Client: The target is SsrA-binding protein from Hydrogenovibrio crunogenus: MAKKKKQNNPNSIAQNKKARFDYFIEETFEAGLALEGWEVKSLRQGKVQINESYILLKNNEAWLFGALITPLITASTHSNHDPLRLRKLLMHRREIDRLMGLVDQKGFTVVPLGLHWSKGKVKISIGLAKGKKLHDKRATQKERDWNRDKQRIMKYHA

The starting minibinder is: SEKELKRFIRTFLKKLRSALKPEVKKIEFEPGKFTVEMETEEGKQKVTAKYERDYPLFLKIDQ

Predicted structure:
């Protein structure tokens, strides 16, 4: 990826612009995604939203969580087309272990940055990141005091 | 930022229910963190989300 992002990259599928506004990206990684055929077809049509998605660490693997891939009208009716299912990142064990260590010990998080085509396959760009909240550190203390009220949110919306 | 945090938590839980279809057993809040204990097709699982403002700092599921 060039040092400067061009908006009209023909291999780009989706970009998580919110992530770049909310985080300082320290390092980027590229990974594959375990996708179903209907998802690949949807991605060719740009039917995806990644801006409110996250990387979830589960069973010593990394998963794309919260990305919305919308089935095409022509998608088969014989399969379950869950638009929000978890999608496994295809990464080396060492990379996953390193990310887990950095997240646990160094205050980093892992965020989805974008989806693109590479040699006919879908790849995800992810970032090792820290939140820009360092510029708003005073808000962190206020958030602590608010945490007691979150149980009411759960009761109200659950 | 309190409104943004409420929206994050609500959206996160909605997406969790869609993605994992869990039977939620317990949800606990602590300063800067919440956990969801649940039963899924893969068994008993616990989601830990650490956050600040309206974005997560750490997301992990344990069995």
């Amino acid at each position: 990826m060039a040092k400067k992002k061009k908006q009209n990259n023909p291999n780009s599928i989706a970009q998580n612009k919110k992530a770049r506004f909310d985080y300082f990206i320290e390092e980027t990684f590229e990974a594959g995604l375990a996708l179903e055929g209907w998802e690949v077809k949807s991605l060719r049509q740009g039917k995806v939203q990644i801006n409110e998605s996250y990387i979830l660490l589960k069973n010593n693997e990394a998963w794309l969580f919260g990305a919305l891939i919308t089935p095409l009208i022509t998608a088969s009716t014989h399969s379950n087309h869950d638009p929000l299912r978890l999608r496994k990142l295809l990464m080396h064990r060492r990379e996953i272990d390193r990310l887990m260590g950095l997240v646990d010990q160094k205050g980093f998080t892992v965020v989805p940055l974008g989806l693109h085509w590479s040699k006919g396959k879908v790849k995800i760009s992810i970032g090792l990141a820290k939140g820009k909240k360092l510029h708003d550190k005073r808000a962190t203390q206020k958030e602590r005091d608010w945490n007691r009220d979150k149980q009411r949110i759960m009761k109200y919306h659950a | 930022s309190e409104k943004e945090l409420k929206r994050f938590i609500r959206t996160f839980l909605k997406k969790l229910r869609s993605a994992l279809k869990p039977e939620v057993k317990k949800i606990e809040f602590e300063p800067g963190k919440f956990t969801v204990e649940m039963e899924t097709e893969e068994g008993k699982q616990k989601v830990t989300a650490k956050y600040e403002r309206d974005y997560p700092l750490f997301l992990k599921i344990d069995q």

Consultant: All structures and binding effects here are computed, not measured.

Client: Does I27A/Y51F/P56E push affinity up or down?

Consultant: Far down, by prediction. Binder I27 originally touches target M154, binder Y51 hydrogen-bonds to target K150, and binder P56 rests on target Y54. The swaps shrink a side chain, remove a hydroxyl and add a charge. Any could hurt, but the candidate has no reliable pose to inspect.

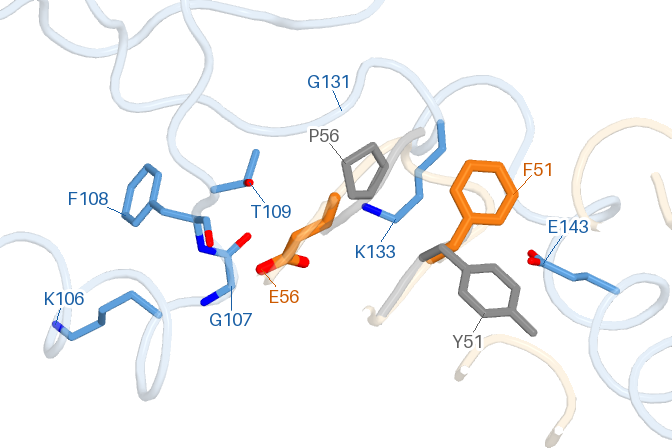
P56E and Y51F overlaid on the starting pose near target F108, T109 and E143, with old side chains gray, new ones orange and target residues blue. The close-ups each come from a single predicted structure, whose polar contacts are dashed; only those that persist from model to model count as bonds in the text.

Client: Does K6Y/K15N/K60E make the binder stick better?

Consultant: No, predicted binding is worse, with no dependable placement. Binder K15 normally hydrogen-bonds to the backbone of target E52 and G66. Asparagine may be too short for that, though the other swaps could contribute.

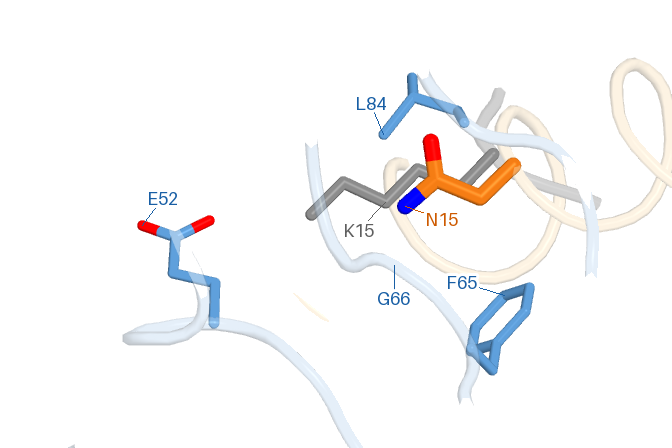
K15N beside target E52, F65 and G66.

Client: Is binding worse or better with K6E/F58Q?

Consultant: Worse, the prediction says. Binder K6 and F58 start against target W146 and V103, respectively. Their replacements cannot be placed with confidence, so the contacts leave this unexplained.

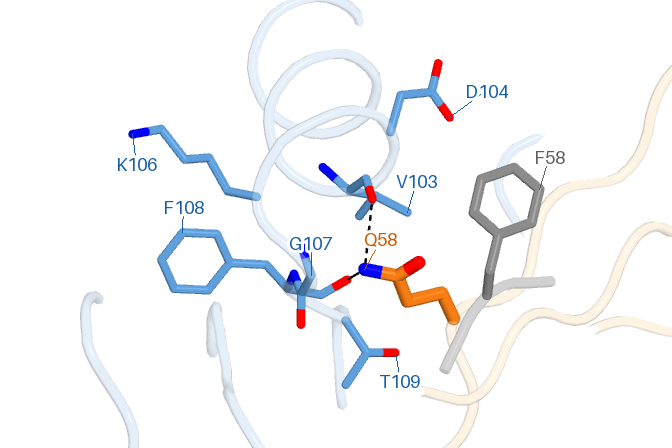
F58Q near target V103, G107 and T109.

Client: Does K50R/P56I/F58Q make this a weaker binder?

Consultant: No, a far stronger one by prediction, and it becomes the current lead. Binder I56 keeps proline's backbone hydrogen bond to target Y23 and its packing against target Y54. Binder Q58 only grazes target V103, and position 50 still lacks a steady partner.

The pose shifts, giving binder D54 a salt bridge to target K18 while binder F8 eases off target Y54. Isoleucine suits a strand better than proline, which may help, but no swap is isolated.

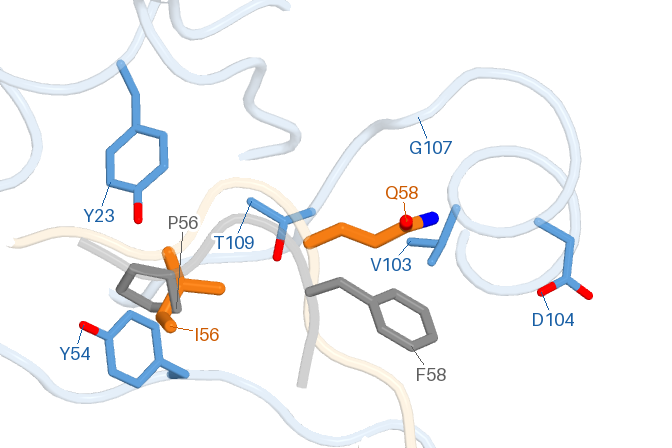
P56I and F58Q with target Y23, Y54 and V103.

Client: What happens to affinity when K15N/I56E goes into that lead?

Consultant: Predicted affinity falls steeply, and no clear pose emerges. Binder K15 again loses its reach toward the target backbone, while a charge replaces the hydrophobic side chain against target Y54. Either could be responsible.

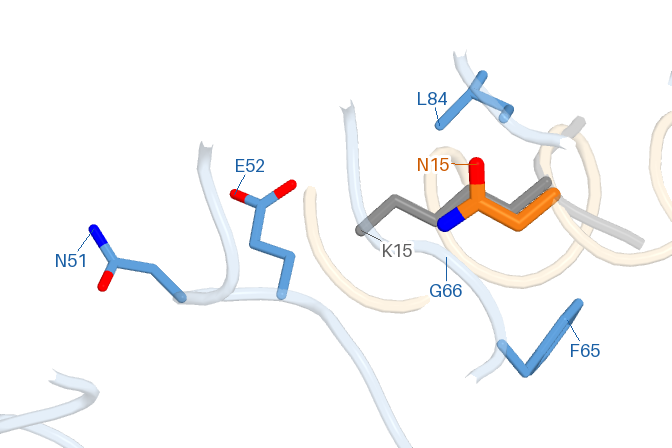
K15N among target E52, G66 and L84.

Client: Which way does K6E/K14R push affinity?

Consultant: Up, as modelled, making this the current lead. Binder K6 has no steady contact in the previous lead, whereas E6 forms a salt bridge with target R152, as does binder E2. Binder R14 merely brushes target L84. Charge pairing plausibly helps, though the swaps are not separated.

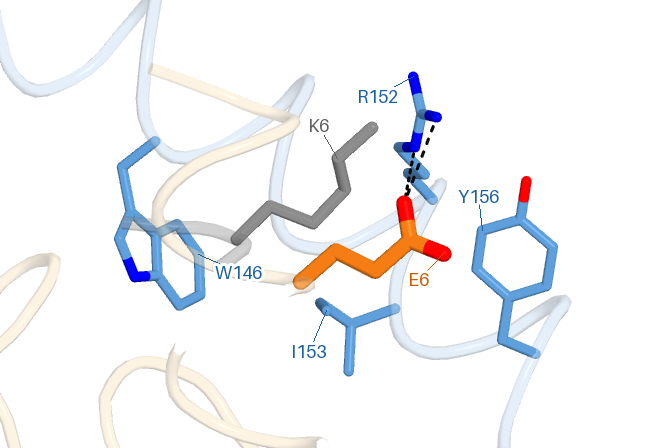
K6E near target W146, R152 and I153.

Client: Does K15H/L16W improve binding?

Consultant: No, it is predicted to bind far worse, without a settled pose. Both original residues lie against target F65. Histidine probably cannot reproduce lysine's hydrogen bonds, and tryptophan may crowd the patch.

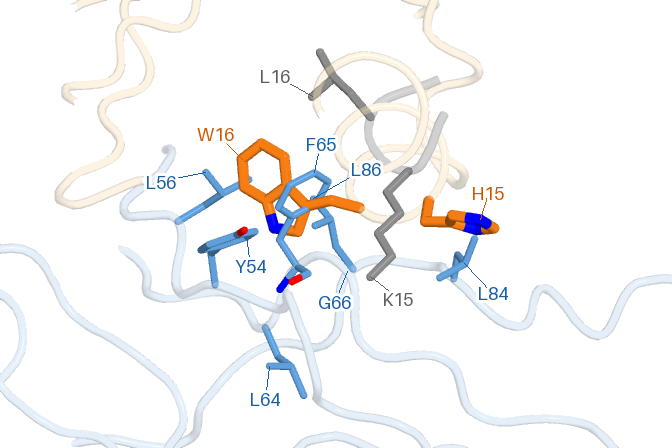
K15H and L16W overlaid on the lead's pose near target F65, G66 and L84.

Client: Does binding get worse or better with F8L/Y55L/L59P?

Consultant: Better, by prediction, and all three carry forward into the current lead. Binder L8 packs against target E52, where phenylalanine only skimmed target Y54. Binder L55 keeps target D22 and Y23 but gives up tyrosine's hydrogen bond to the backbone of target K132.

Binder P59 still covers target Y54 and L56 and adds a backbone hydrogen bond with target L57, while binder Q58 now bonds to the backbone of target I55. Proline may brace this loop against the target strand.

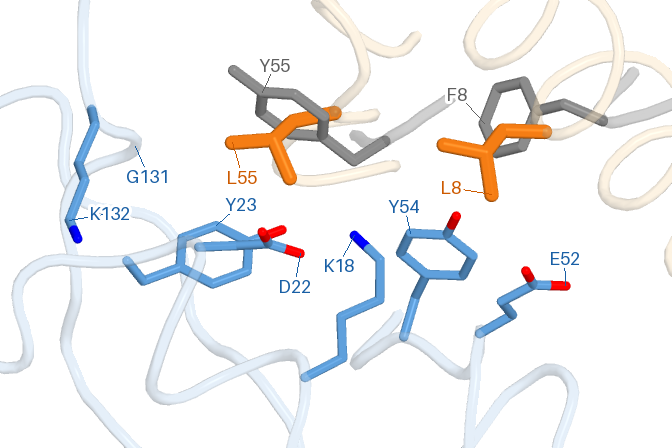
Y55L and F8L with target D22, Y23 and E52.

Client: Does F34I/E52L/P59K weaken the binder?

Consultant: Yes, greatly, in the prediction, and its placement becomes uncertain. Binder F34 and E52 have little target contact, so suspicion falls on a flexible, charged lysine against target Y54 and L56. F34I might also disturb the binder's fold.

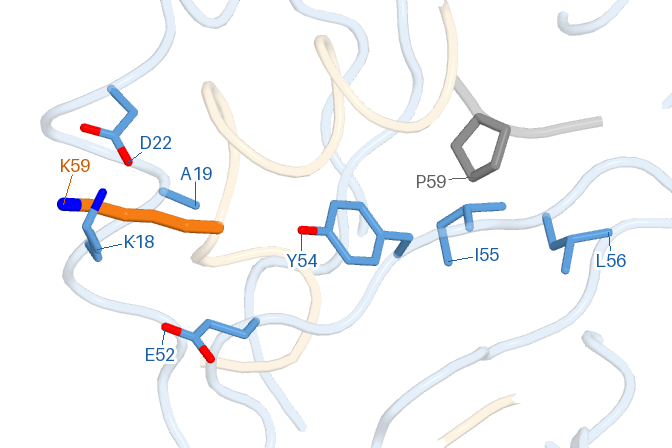
P59K overlaid on the lead's pose near target Y54 and L56.

Client: What does I27Y/Y51L/P59E do to affinity?

Consultant: Computed affinity falls sharply, leaving no trustworthy pose. Three hydrophobic contacts are at risk together: binder I27 with target M154, binder Y51 now with target W146, and binder P59 with target Y54 and L56.

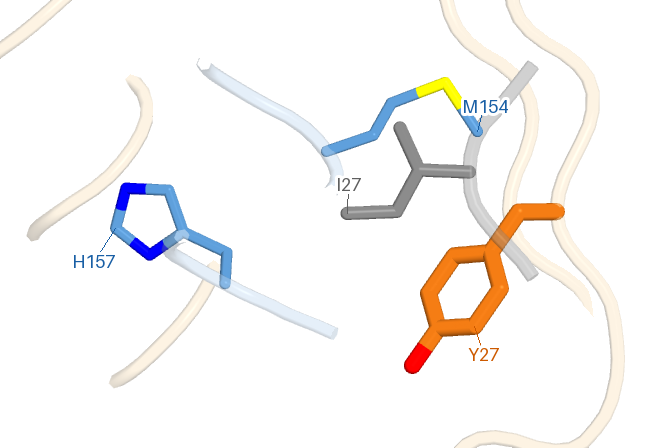
I27Y overlaid on the lead's pose beside target M154 and H157.

Client: Does L5M/I9V/E28D move affinity up or down?

Consultant: Neither direction, the prediction suggests, so the current lead stays. Binder M5 keeps leucine's contact with target W146, the shorter V9 loses it, and position 28 remains uninvolved. Binder I56 also loses its bond to target Y23, apparently at little net cost.

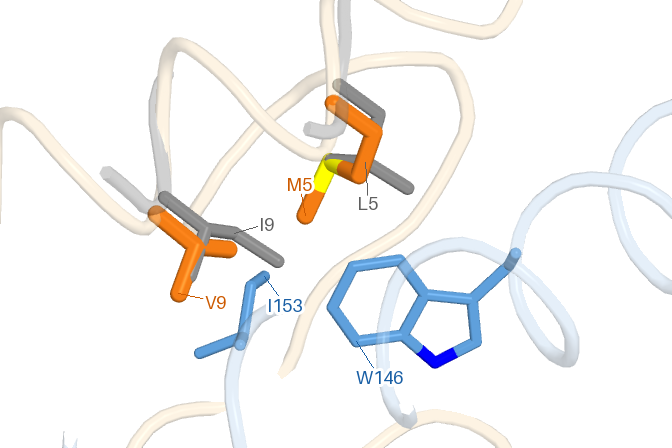
I9V and L5M by target W146 and I153.

Client: Does the binder stick better with P31A/Y51G/I61V?

Consultant: No, modelled binding is far worse, with no convincing pose. Glycine removes the ring resting on target W146 and may loosen the binder's strand. Valine trims binder I61, which lies against target L56 and K58. Binder P31 has little contact to lose.

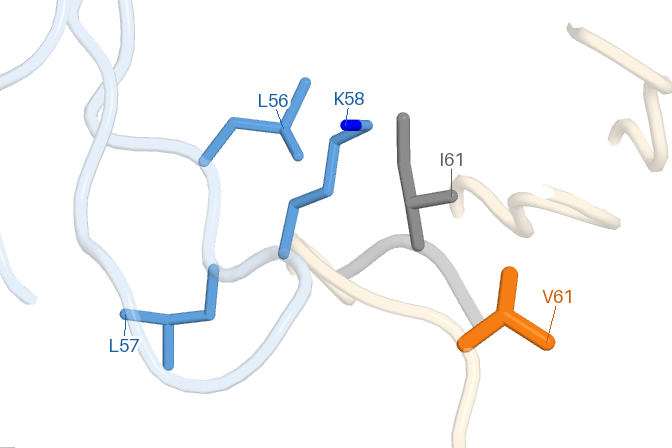
I61V overlaid on the lead's pose along target L56, L57 and K58.

Client: Is I9V/E52F worse or better for binding?

Consultant: Most likely neither, by prediction, and it is not kept. Binder V9 trades target W146 for I153. Binder F52 settles against target K133, L134 and A139, where glutamate made only glancing contact. Losing binder I56's bond to target Y23 may offset that extra packing.

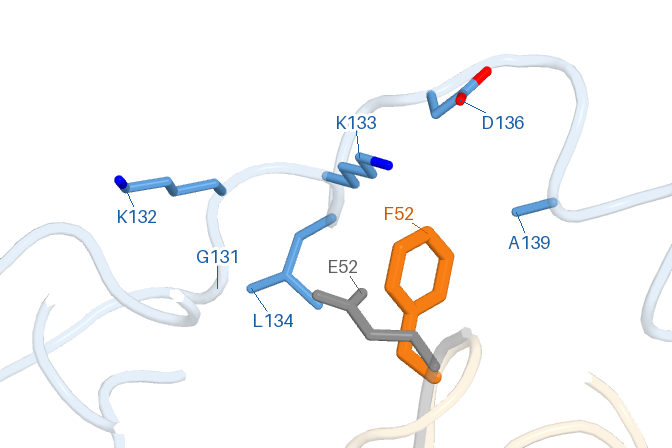
E52F near target K133, L134 and A139.

Client: Does L8F/L55Y make it a weaker binder?

Consultant: Yes, it is expected to be far weaker. Binder F8 touches target K18 as well as E52, and binder Y55 keeps target D22 and Y23, so contacts don't explain the drop. Because this undoes two earlier swaps, at least one leucine appears important alongside binder P59.

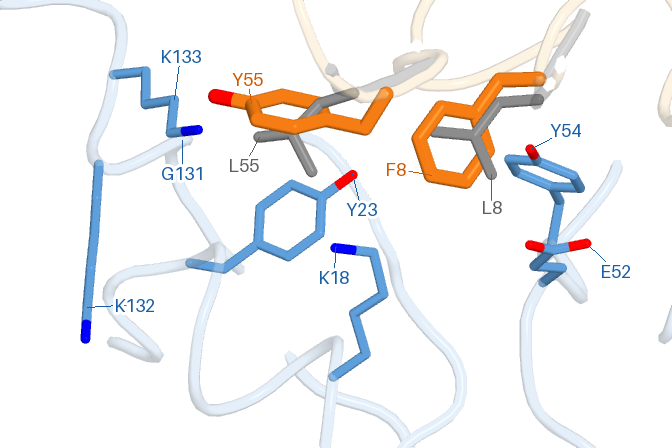
L55Y and L8F with target K18, Y23 and E52.

Client: What happens to affinity with E2L/S18T?

Consultant: Predicted affinity holds steady, and the current lead stands. Binder L2 replaces a like-charge approach to target D149 with packing against target D145 and W146, while binder T18 keeps target L84. Binder A19 slips off target F65, perhaps cancelling any benefit.

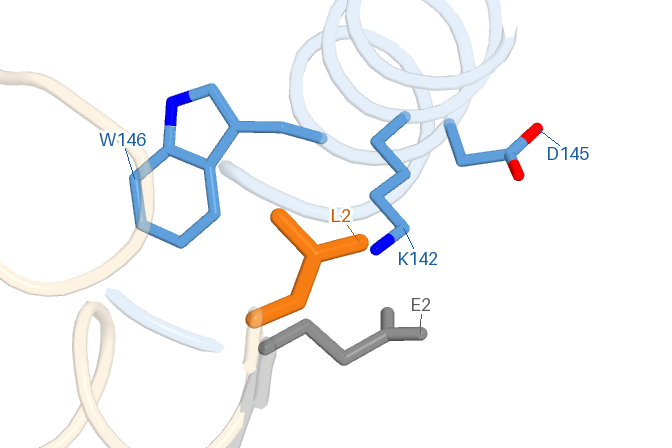
E2L beside target K142, D145 and W146.

Client: Does R50Q/Y51F/K60E send affinity up or down?

Consultant: Far down, as computed, with the pose unresolved. Binder K60 forms a salt bridge with target D104, which glutamate would probably repel. The loss of binder Y51's hydroxyl or R50's charge could also matter.

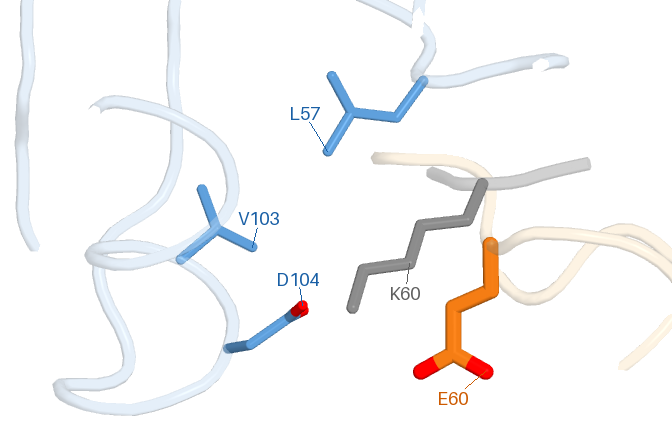
K60E overlaid on the lead's pose near target L57 and D104.

Client: Does L8F/A19E/P59L tighten binding?

Consultant: No, predicted binding is far worse, and no firm pose appears. Binder A19 sits against target F65, likely a poor place for a carboxylate. The candidate also gives up binder L8 and P59, so the cause stays ambiguous.

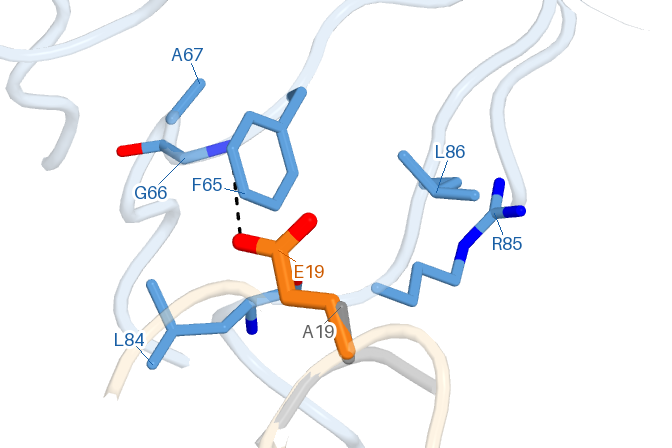
A19E near target F65, L84 and L86.

Client: Is binding worse or better with I27F/E52L/Q58F?

Consultant: Far worse, by prediction, with no credible placement. Binder Q58 hydrogen-bonds to target T109 and the backbone of target I55 and V110. Phenylalanine occupied this position in the starting pose, but its ring cannot supply those bonds. I27F may also crowd target M154.

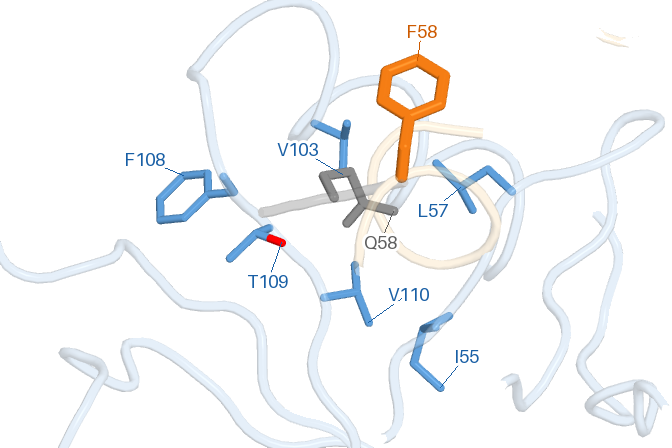
Q58F overlaid on the lead's pose among target I55, T109 and V110.

Client: Which design comes out best?

Consultant: The one carrying K6E/F8L/K14R/K50R/Y55L/P56I/F58Q/L59P. Its interface is confidently modelled, and it is predicted to bind far better than the start.

Its sequence is: SEKELERLIRTFLRKLRSALKPEVKKIEFEPGKFTVEMETEEGKQKVTARYERDLILQPKIDQ

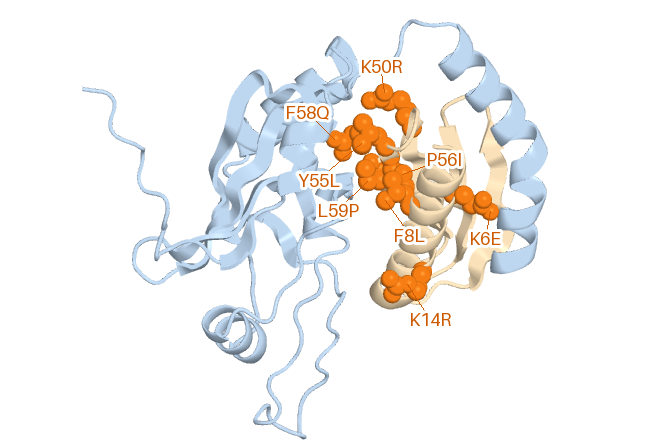
The final complex, with the target pale blue, the binder pale orange and side chains that differ from the start as orange spheres.

Client: What does this target want from a binder?

Consultant: The predictions favor a segment pairing with the target strand around L57. That means compact hydrophobic residues at binder 55, 56, 59 and 61 against target Y23, Y54 and L56, a hydrogen-bonding glutamine at binder 58, and lysine at binder 60 facing target D104.

On the binder's helix, they favor leucine at 8, a long lysine at 15, and nonpolar F12, L16 and A19 around target F65. Binder L5, I27, F29 and Y51 cover the target helix bearing W146 and M154. Binder E6 also suits that helix, though the final model shows packing rather than its earlier salt bridge.

Binder positions 2, 5, 9 and 18 look tolerant. The predictions argue against replacing binder K15, I27 or Y51, putting charge at 19, 56 or 59, reversing it at 60, or restoring both aromatics at 8 and 55. Each warning is inferred from swaps made in combination.